# Nanobody replacements against a bacterial CRISPR-associated protein

Target, a bacterial CRISPR-associated protein: MKRHLNTLFVTTQGAYLAKEGETVVVKVEGEVKLTIPVHTLGGIVCFGQVSCSPYLMGFCAEKEVAISFLTETGDFLAKVQGPVSGNVLLRREQYRS

Starting nanobody (VHH): QVQLVESGGGLVQAGGSLRLSCAASGSSDVLIAMGWYRQAPGKQREVVATSRINGITYYADSVKGRFTISRDNDKNTVDLQMNNLKPEDTADYYCRAARLGYGGDIIEYWGQGTQVTVSS

Residues are numbered sequentially along each chain, not by an antibody scheme. The site combined target strand residues, including F9, V45, F47, S68, L70 and K79, with loop residues T11 and E72 to F76. The binder's CDR1 and CDR2 lay against target F9, T11, F47, E72 and T73, while CDR3 reached V45, S68, L70, G74 to F76, and K79.

All structures and effects on binding described here were computed, not measured. Each trial was compared with the baseline, the best design up to that point.

## Trial 1: R96Y+I106M

In CDR3, R96 formed a salt bridge with target D75 and a hydrogen bond to the G74 backbone, while I106 rested on target L70 and F76. The predicted verdict on R96Y+I106M was destabilizing for binding. No reliable pose emerged. Losing the salt bridge was a plausible cause, but neither replacement was tested alone.

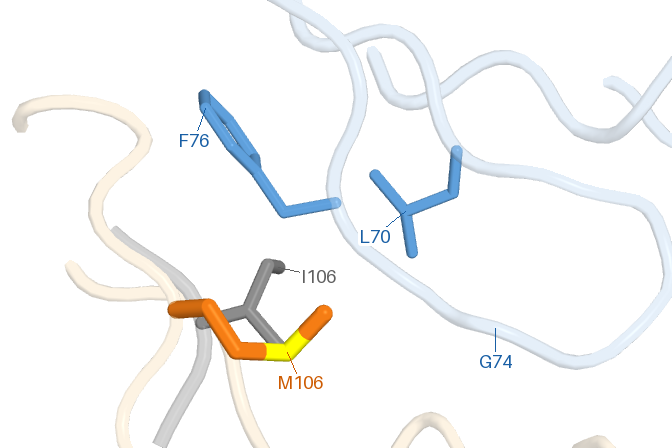
I106M beside target L70, G74 and F76, with the old side chain gray, the new one orange and target residues blue. Each close-up shows one of several predicted models, with close polar atoms joined by dashes; the text goes by what most predictions agree on, which may be fewer bonds.

## Trial 2: I56T

I56 in CDR2 lay against target T11. The computed outcome of I56T for engagement of the target was a large improvement, and the variant became the baseline. T56 only grazed T11. A smaller, polar side chain may have suited this polar neighbor, though the contacts did not explain the size of the gain.

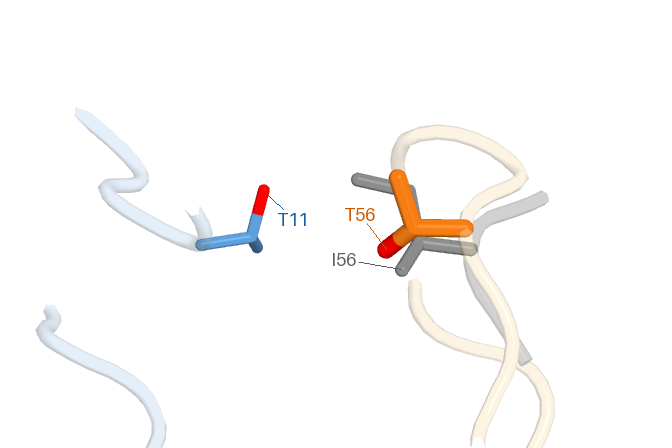
I56T beside target T11.

## Trial 3: G104K

G104 in CDR3 hydrogen-bonded through its backbone to target S68. With the binder modified by G104K, predicted affinity fell sharply. The variant could not be placed with confidence. Lysine may have brought a charge into a largely nonpolar patch with nothing to offset it.

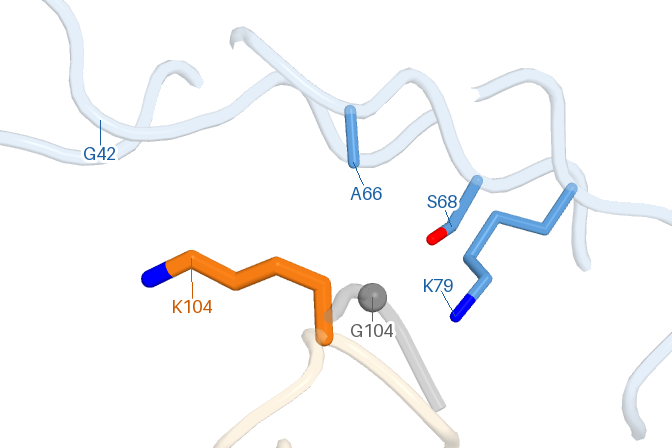
G104K near target G42, A66, S68 and K79.

## Trial 4: I106P

Binder I106 touched the hydrophobic target residues L70 and F76. Where I106P was made, modelled affinity dropped steeply, and no dependable pose was found. Proline restricts the backbone, which this version of CDR3 may have been unable to accommodate.

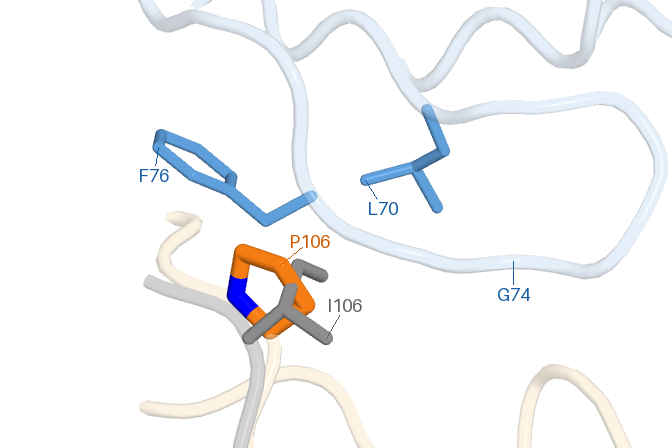
I106P near target L70, G74 and F76.

## Trial 5: N54D+G104F

N54 in CDR2 hydrogen-bonded to target T11, and binder G104 offered only its backbone bond to target S68. N54D+G104F was predicted to stabilize binding, and both replacements were carried forward.

D54 kept the hydrogen bond and settled against T11. F104 retained the backbone bond while covering target T7, G42, G43, V45 and A66, whose small or absent side chains probably left room to bury a ring. Binder R96 also gained a bond to the target T73 backbone, and binder L100 reached target F9. This trial did not separate the two replacements.

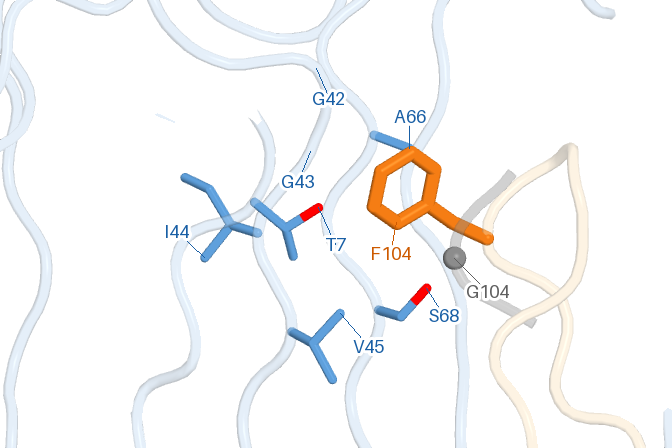
G104F among target T7, G42, G43, V45, A66 and S68.

## Trial 6: A33Y+D54N

A33 in CDR1 lightly brushed target F47, T73 and G74, while binder D54 bonded to and leaned on target T11. For engagement of the target, the modelled outcome of A33Y+D54N was a large loss.

Y33 pressed on target G74 and bonded to its backbone, and N54 kept only the hydrogen bond. Binder I32 lost target F47, and binder Y37 and R96 lost bonds to target T73. Tyrosine may have crowded its neighbors away, although the reversal at 54 could have contributed.

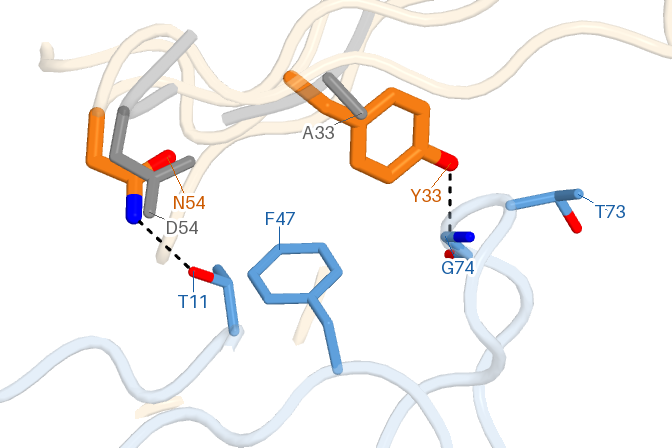
A33Y+D54N with target T11, F47, T73 and G74.

## Trial 7: R52L+G103D+I106V

R52 in CDR2 touched target T11 and F47 and bonded to the E72 backbone. In CDR3, the G103 backbone bonded to target K79, and I106 met target L70 and F76. Through R52L+G103D+I106V, expected affinity rose, giving a new baseline.

Of those contacts, only the E72 bond disappeared. Binder V30 gained target H4, and binder D54 reached target K2 and bonded to the M1 backbone, while framework Y37 lost its bond to target T73. Leucine plausibly suited the aromatic F47, and aspartate the positive charge of K79, but no single replacement could be credited.

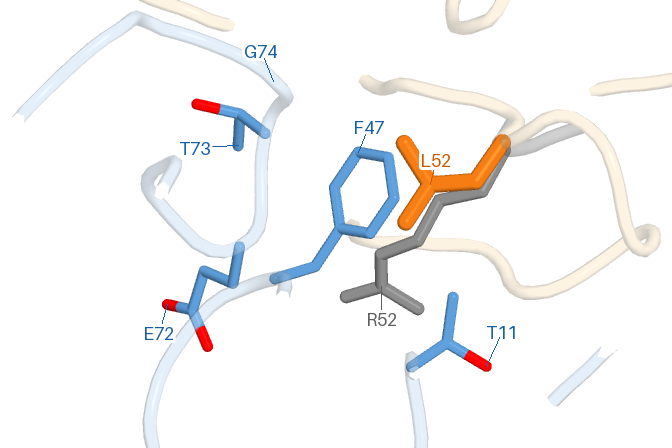
R52L near target T11, F47, E72 and T73.

## Trial 8: D54Q+D103W

Binder D54 engaged target M1, K2 and T11, and binder D103 made a backbone bond to target K79. With D54Q+D103W, computed affinity slipped. W103 kept its bond, but Q54 merely skimmed target F9 and T11, and binder V30 and R96 lost contacts with target H4 and T73. The longer, neutral glutamine probably could not reproduce aspartate's fit, though tryptophan may also have carried a cost.

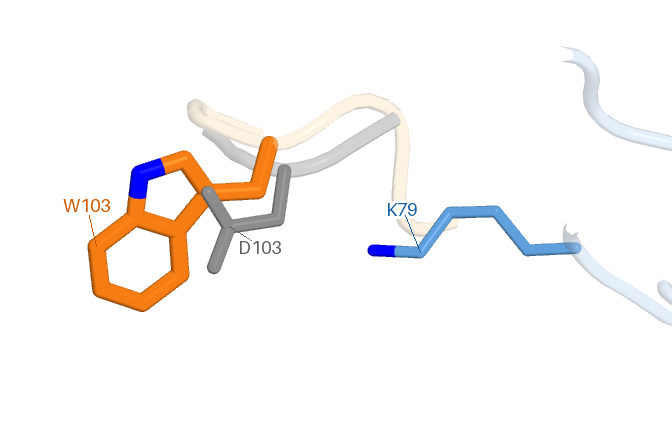
D103W beside target K79.

## Trial 9: I53Y

I53 in CDR2 sat against target H4 and F9. The computed verdict on I53Y was destabilizing. Y53 found no consistent partner, binder D54 lost target M1 and K2, and binder T56 lost a hydrogen bond it had acquired to target T11. The larger ring seemed to unsettle the surrounding loop.

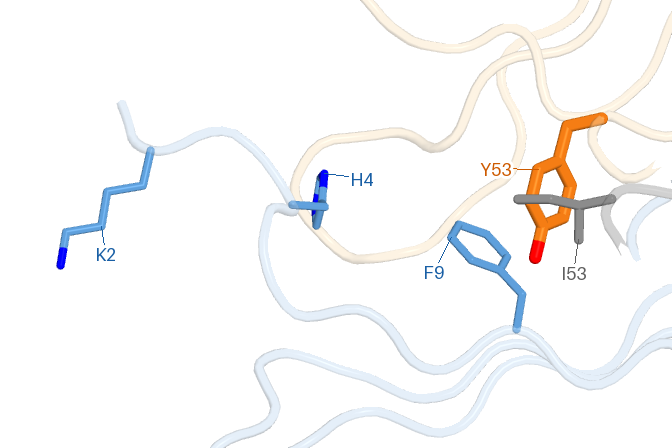
I53Y near target K2, H4 and F9.

## Trial 10: L52E+L100N

Binder L52 covered target T11 and F47, and L100 in CDR3 covered target F9 and V45. The predicted outcome of L52E+L100N was a large loss of engagement, with no trustworthy pose. Both replacements put polar groups where leucines had met mostly hydrophobic surface, so either could have been responsible.

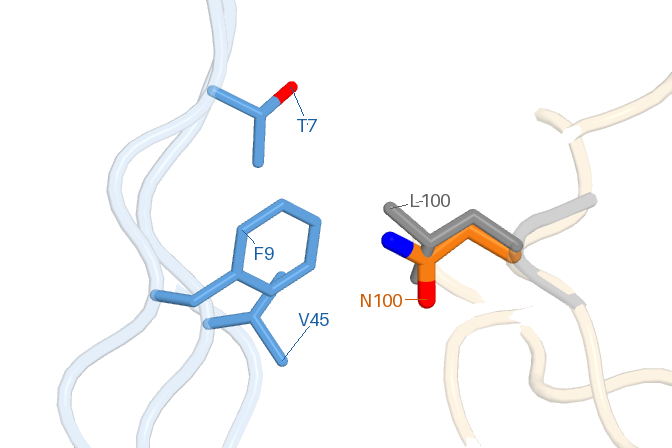
L100N laid onto the earlier design's pose, near target T7, F9 and V45.

## Trial 11: Y58N+F104S

Y58 in CDR2 lay along target E72 and T73, and binder F104 covered target T7, G42, G43 and A66. Once the binder carried Y58N+F104S, its modelled affinity fell greatly.

N58 bonded to the E72 backbone and S104 kept the backbone bond to target S68, but the packing of both rings was gone. Binder D54 and T56 also lost contacts. New packing of binder Y37 and R96 against target D75 apparently could not compensate.

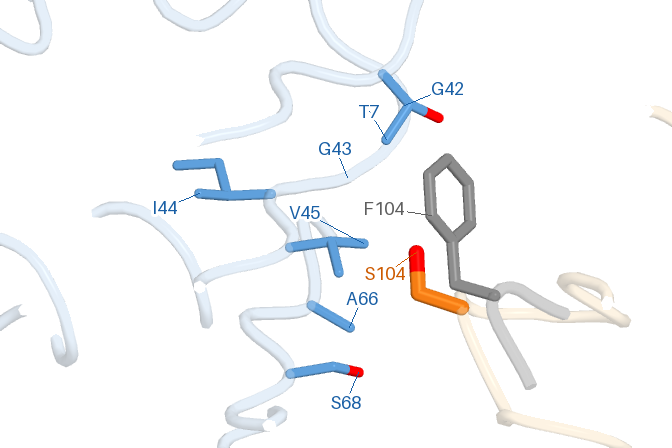
F104S among target T7, G42, G43, A66 and S68.

## Trial 12: F104A

Binder F104, over target T7, G42, G43 and A66, was next replaced alone. Where F104A was made, predicted affinity dropped far below the baseline. A104 retained only target A66 and the S68 bond, and the binder's V30 and D54 let go of target H4, M1 and K2. Although binder L100 reached target T7, a methyl group seemed a poor substitute for the ring.

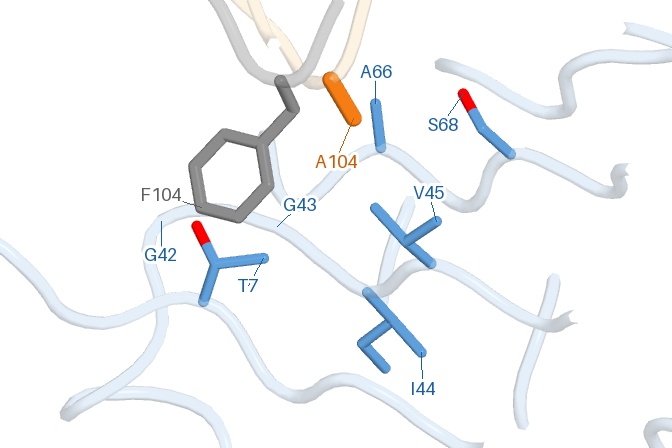
F104A among target T7, G42, G43, A66 and S68.

## Trial 13: L31I+I53V+F104A

L31 in CDR1 had no stable target contact, binder I53 touched target H4 and F9, and binder F104 occupied the patch around target G43. L31I+I53V+F104A was computed to destabilize binding.

I31 remained unengaged, V53 kept only F9, and A104 again held just target A66 and S68. The missing ring was the likeliest cause. The contacts did not explain why the loss was milder than with F104A alone.

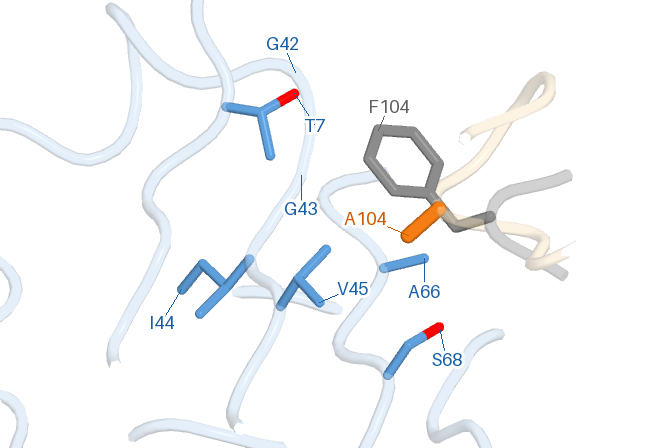
F104A from the triple replacement, near target T7, G43, V45 and A66.

## Trial 14: Y58F+V106P

Binder Y58 contacted target E72 and T73, and binder V106 contacted target L70 and F76. The predicted outcome of Y58F+V106P was essentially no change, and the baseline stayed.

Both new residues kept those contacts, and binder D103 gained a salt bridge with target K79. The tyrosine hydroxyl appeared dispensable. Proline's tolerance here, unlike in trial 4, may have reflected the intervening replacements, including those at nearby binder positions 103 and 104.

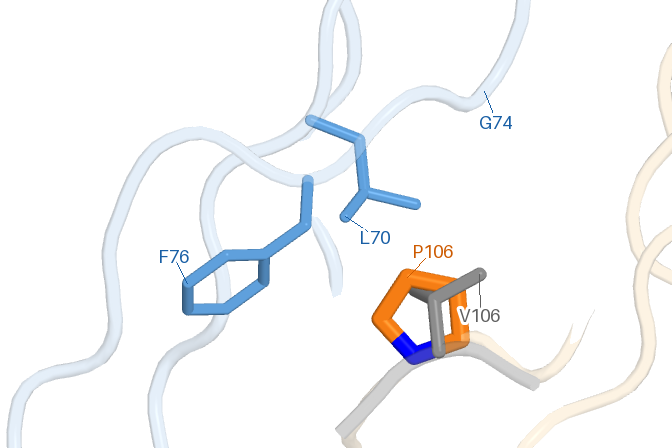
V106P near target L70, G74 and F76.

## Trial 15: I53T

Binder I53 rested on the rings of target H4 and F9. Through I53T, expected affinity fell. T53 made no lasting contact, and binder V30 and D54 lost their hold on the target's N-terminal residues. Threonine is branched like isoleucine, but was probably too small or polar here.

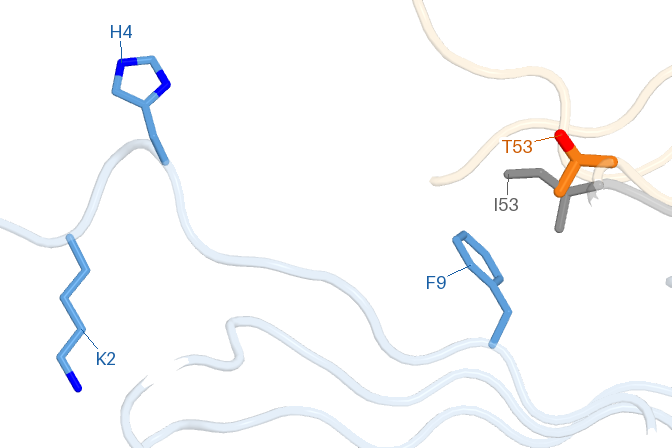
I53T near target K2, H4 and F9.

## Trial 16: A33P

Binder A33 made only glancing contact with target T73 and G74. Where A33P was introduced, computed affinity declined sharply. P33 pressed against G74, while contacts with target M1, K2 and H4 disappeared. Together with trial 6, this suggested little room for anything beyond alanine, though proline could also have distorted the backbone.

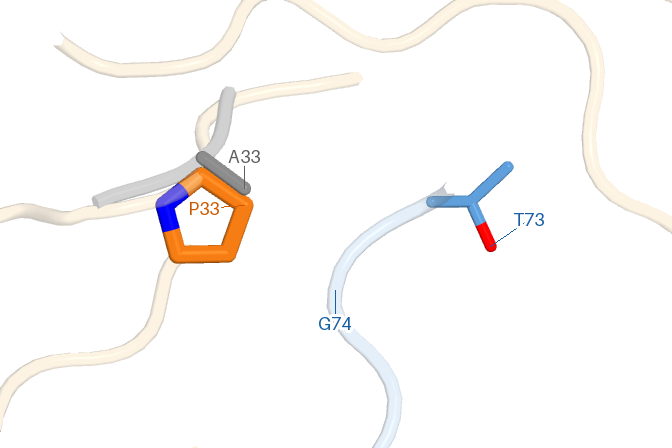
A33P beside target T73 and G74.

## Trial 17: D105M+E108K

In CDR3, D105 formed a salt bridge with target K79, and E108 sat near the similarly charged target D75. The predicted verdict on D105M+E108K was stabilizing, and the pair entered the baseline.

M105 lay against target F76 and K79, and K108 formed a salt bridge with D75. Turning repulsion into attraction and adding nonpolar contact probably outweighed losing the old bridge and binder R96's bond to target G74. Their separate shares remained unknown.

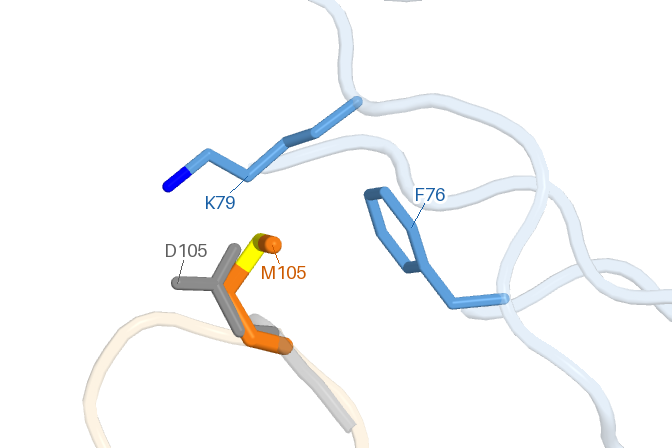
D105M beside target F76 and K79.

## Trial 18: F104G

Binder F104 now spanned target T7, G42, G43, V45 and A66. The modelled outcome of F104G for engagement was a loss. Only the backbone bond to target S68 survived at this position, and contacts elsewhere were unchanged, supporting a contribution from the ring itself.

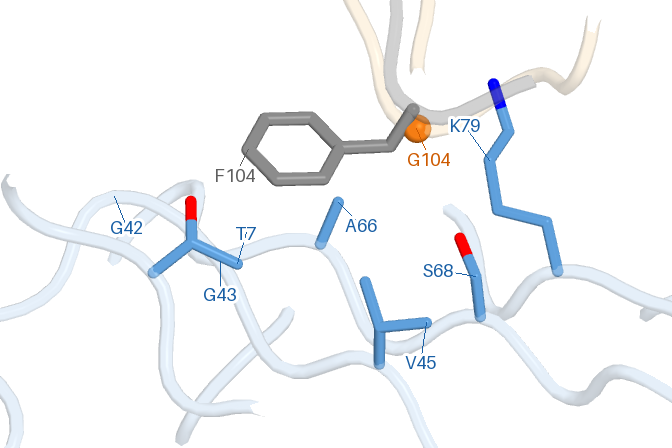
F104G among target T7, G42, G43, V45, A66 and S68.

## Trial 19: I53Y+T56Q

Binder I53 touched target F9, while binder T56 both touched and hydrogen-bonded to target T11. With the binder modified by I53Y+T56Q, predicted affinity fell steeply. Y53 left F9 for target K2 and H4, bonding to H4, and Q56 stayed against T11 without its bond. The new contacts apparently did not repay those lost, though either replacement could have dominated.

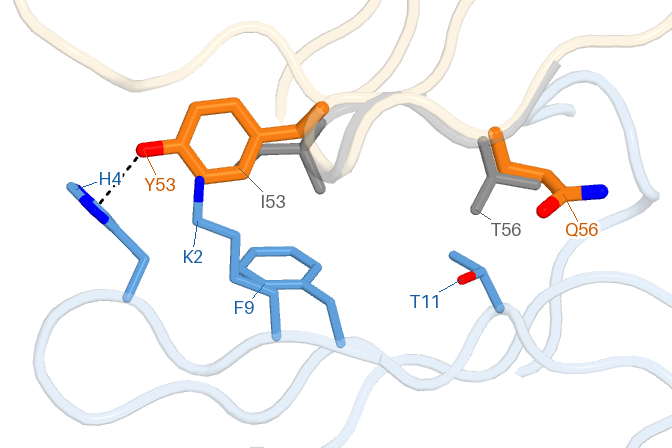
I53Y+T56Q with target K2, H4, F9 and T11.

## Final design: R52L+N54D+I56T+G103D+G104F+D105M+I106V+E108K

The best design came from trial 17 and included the replacements from trials 2, 5 and 7. It had a confidently modelled interface and was predicted to bind far better than the start.

Final sequence: QVQLVESGGGLVQAGGSLRLSCAASGSSDVLIAMGWYRQAPGKQREVVATSLIDGTTYYADSVKGRFTISRDNDKNTVDLQMNNLKPEDTADYYCRAARLGYDFMVIKYWGQGTQVTVSS

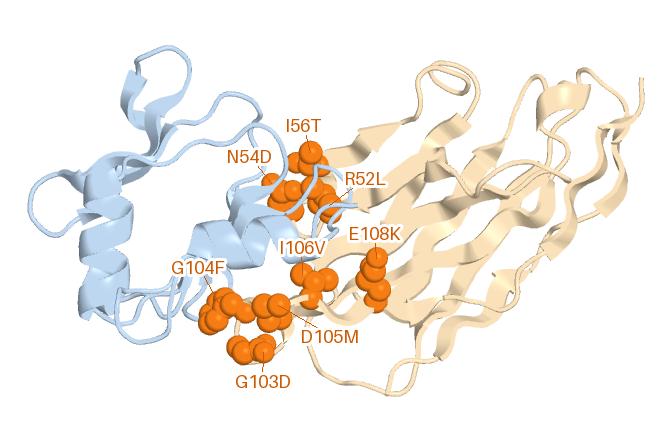
The whole final complex, with the target pale blue, the binder pale orange and side chains that differ from the start as orange spheres.

## What this target wants from a binder

The predictions favored hydrophobic cover for the target's strands. Binder F104 had the clearest support, lying over the patch around target G42 and G43. Binder I32, L52, I53 and L100 together covered target F9, V45 and F47, while binder M105 and V106 covered target L70, F76 and K79.

Around that core, they favored short polar side chains, binder D54 and T56, near target T11, and an aromatic ring at binder 58 beside target E72 and T73. Positive charges at binder 96 and 108 complemented target D75.

They disfavored small residues or lysine at binder 104, tyrosine or threonine at 53, and proline at 33. Combined replacements also cautioned against bulk at 33 and against making both 52 and 100 polar. Proline at 106 was tolerated in one background but not another, so its effect appeared to depend on the rest of the design.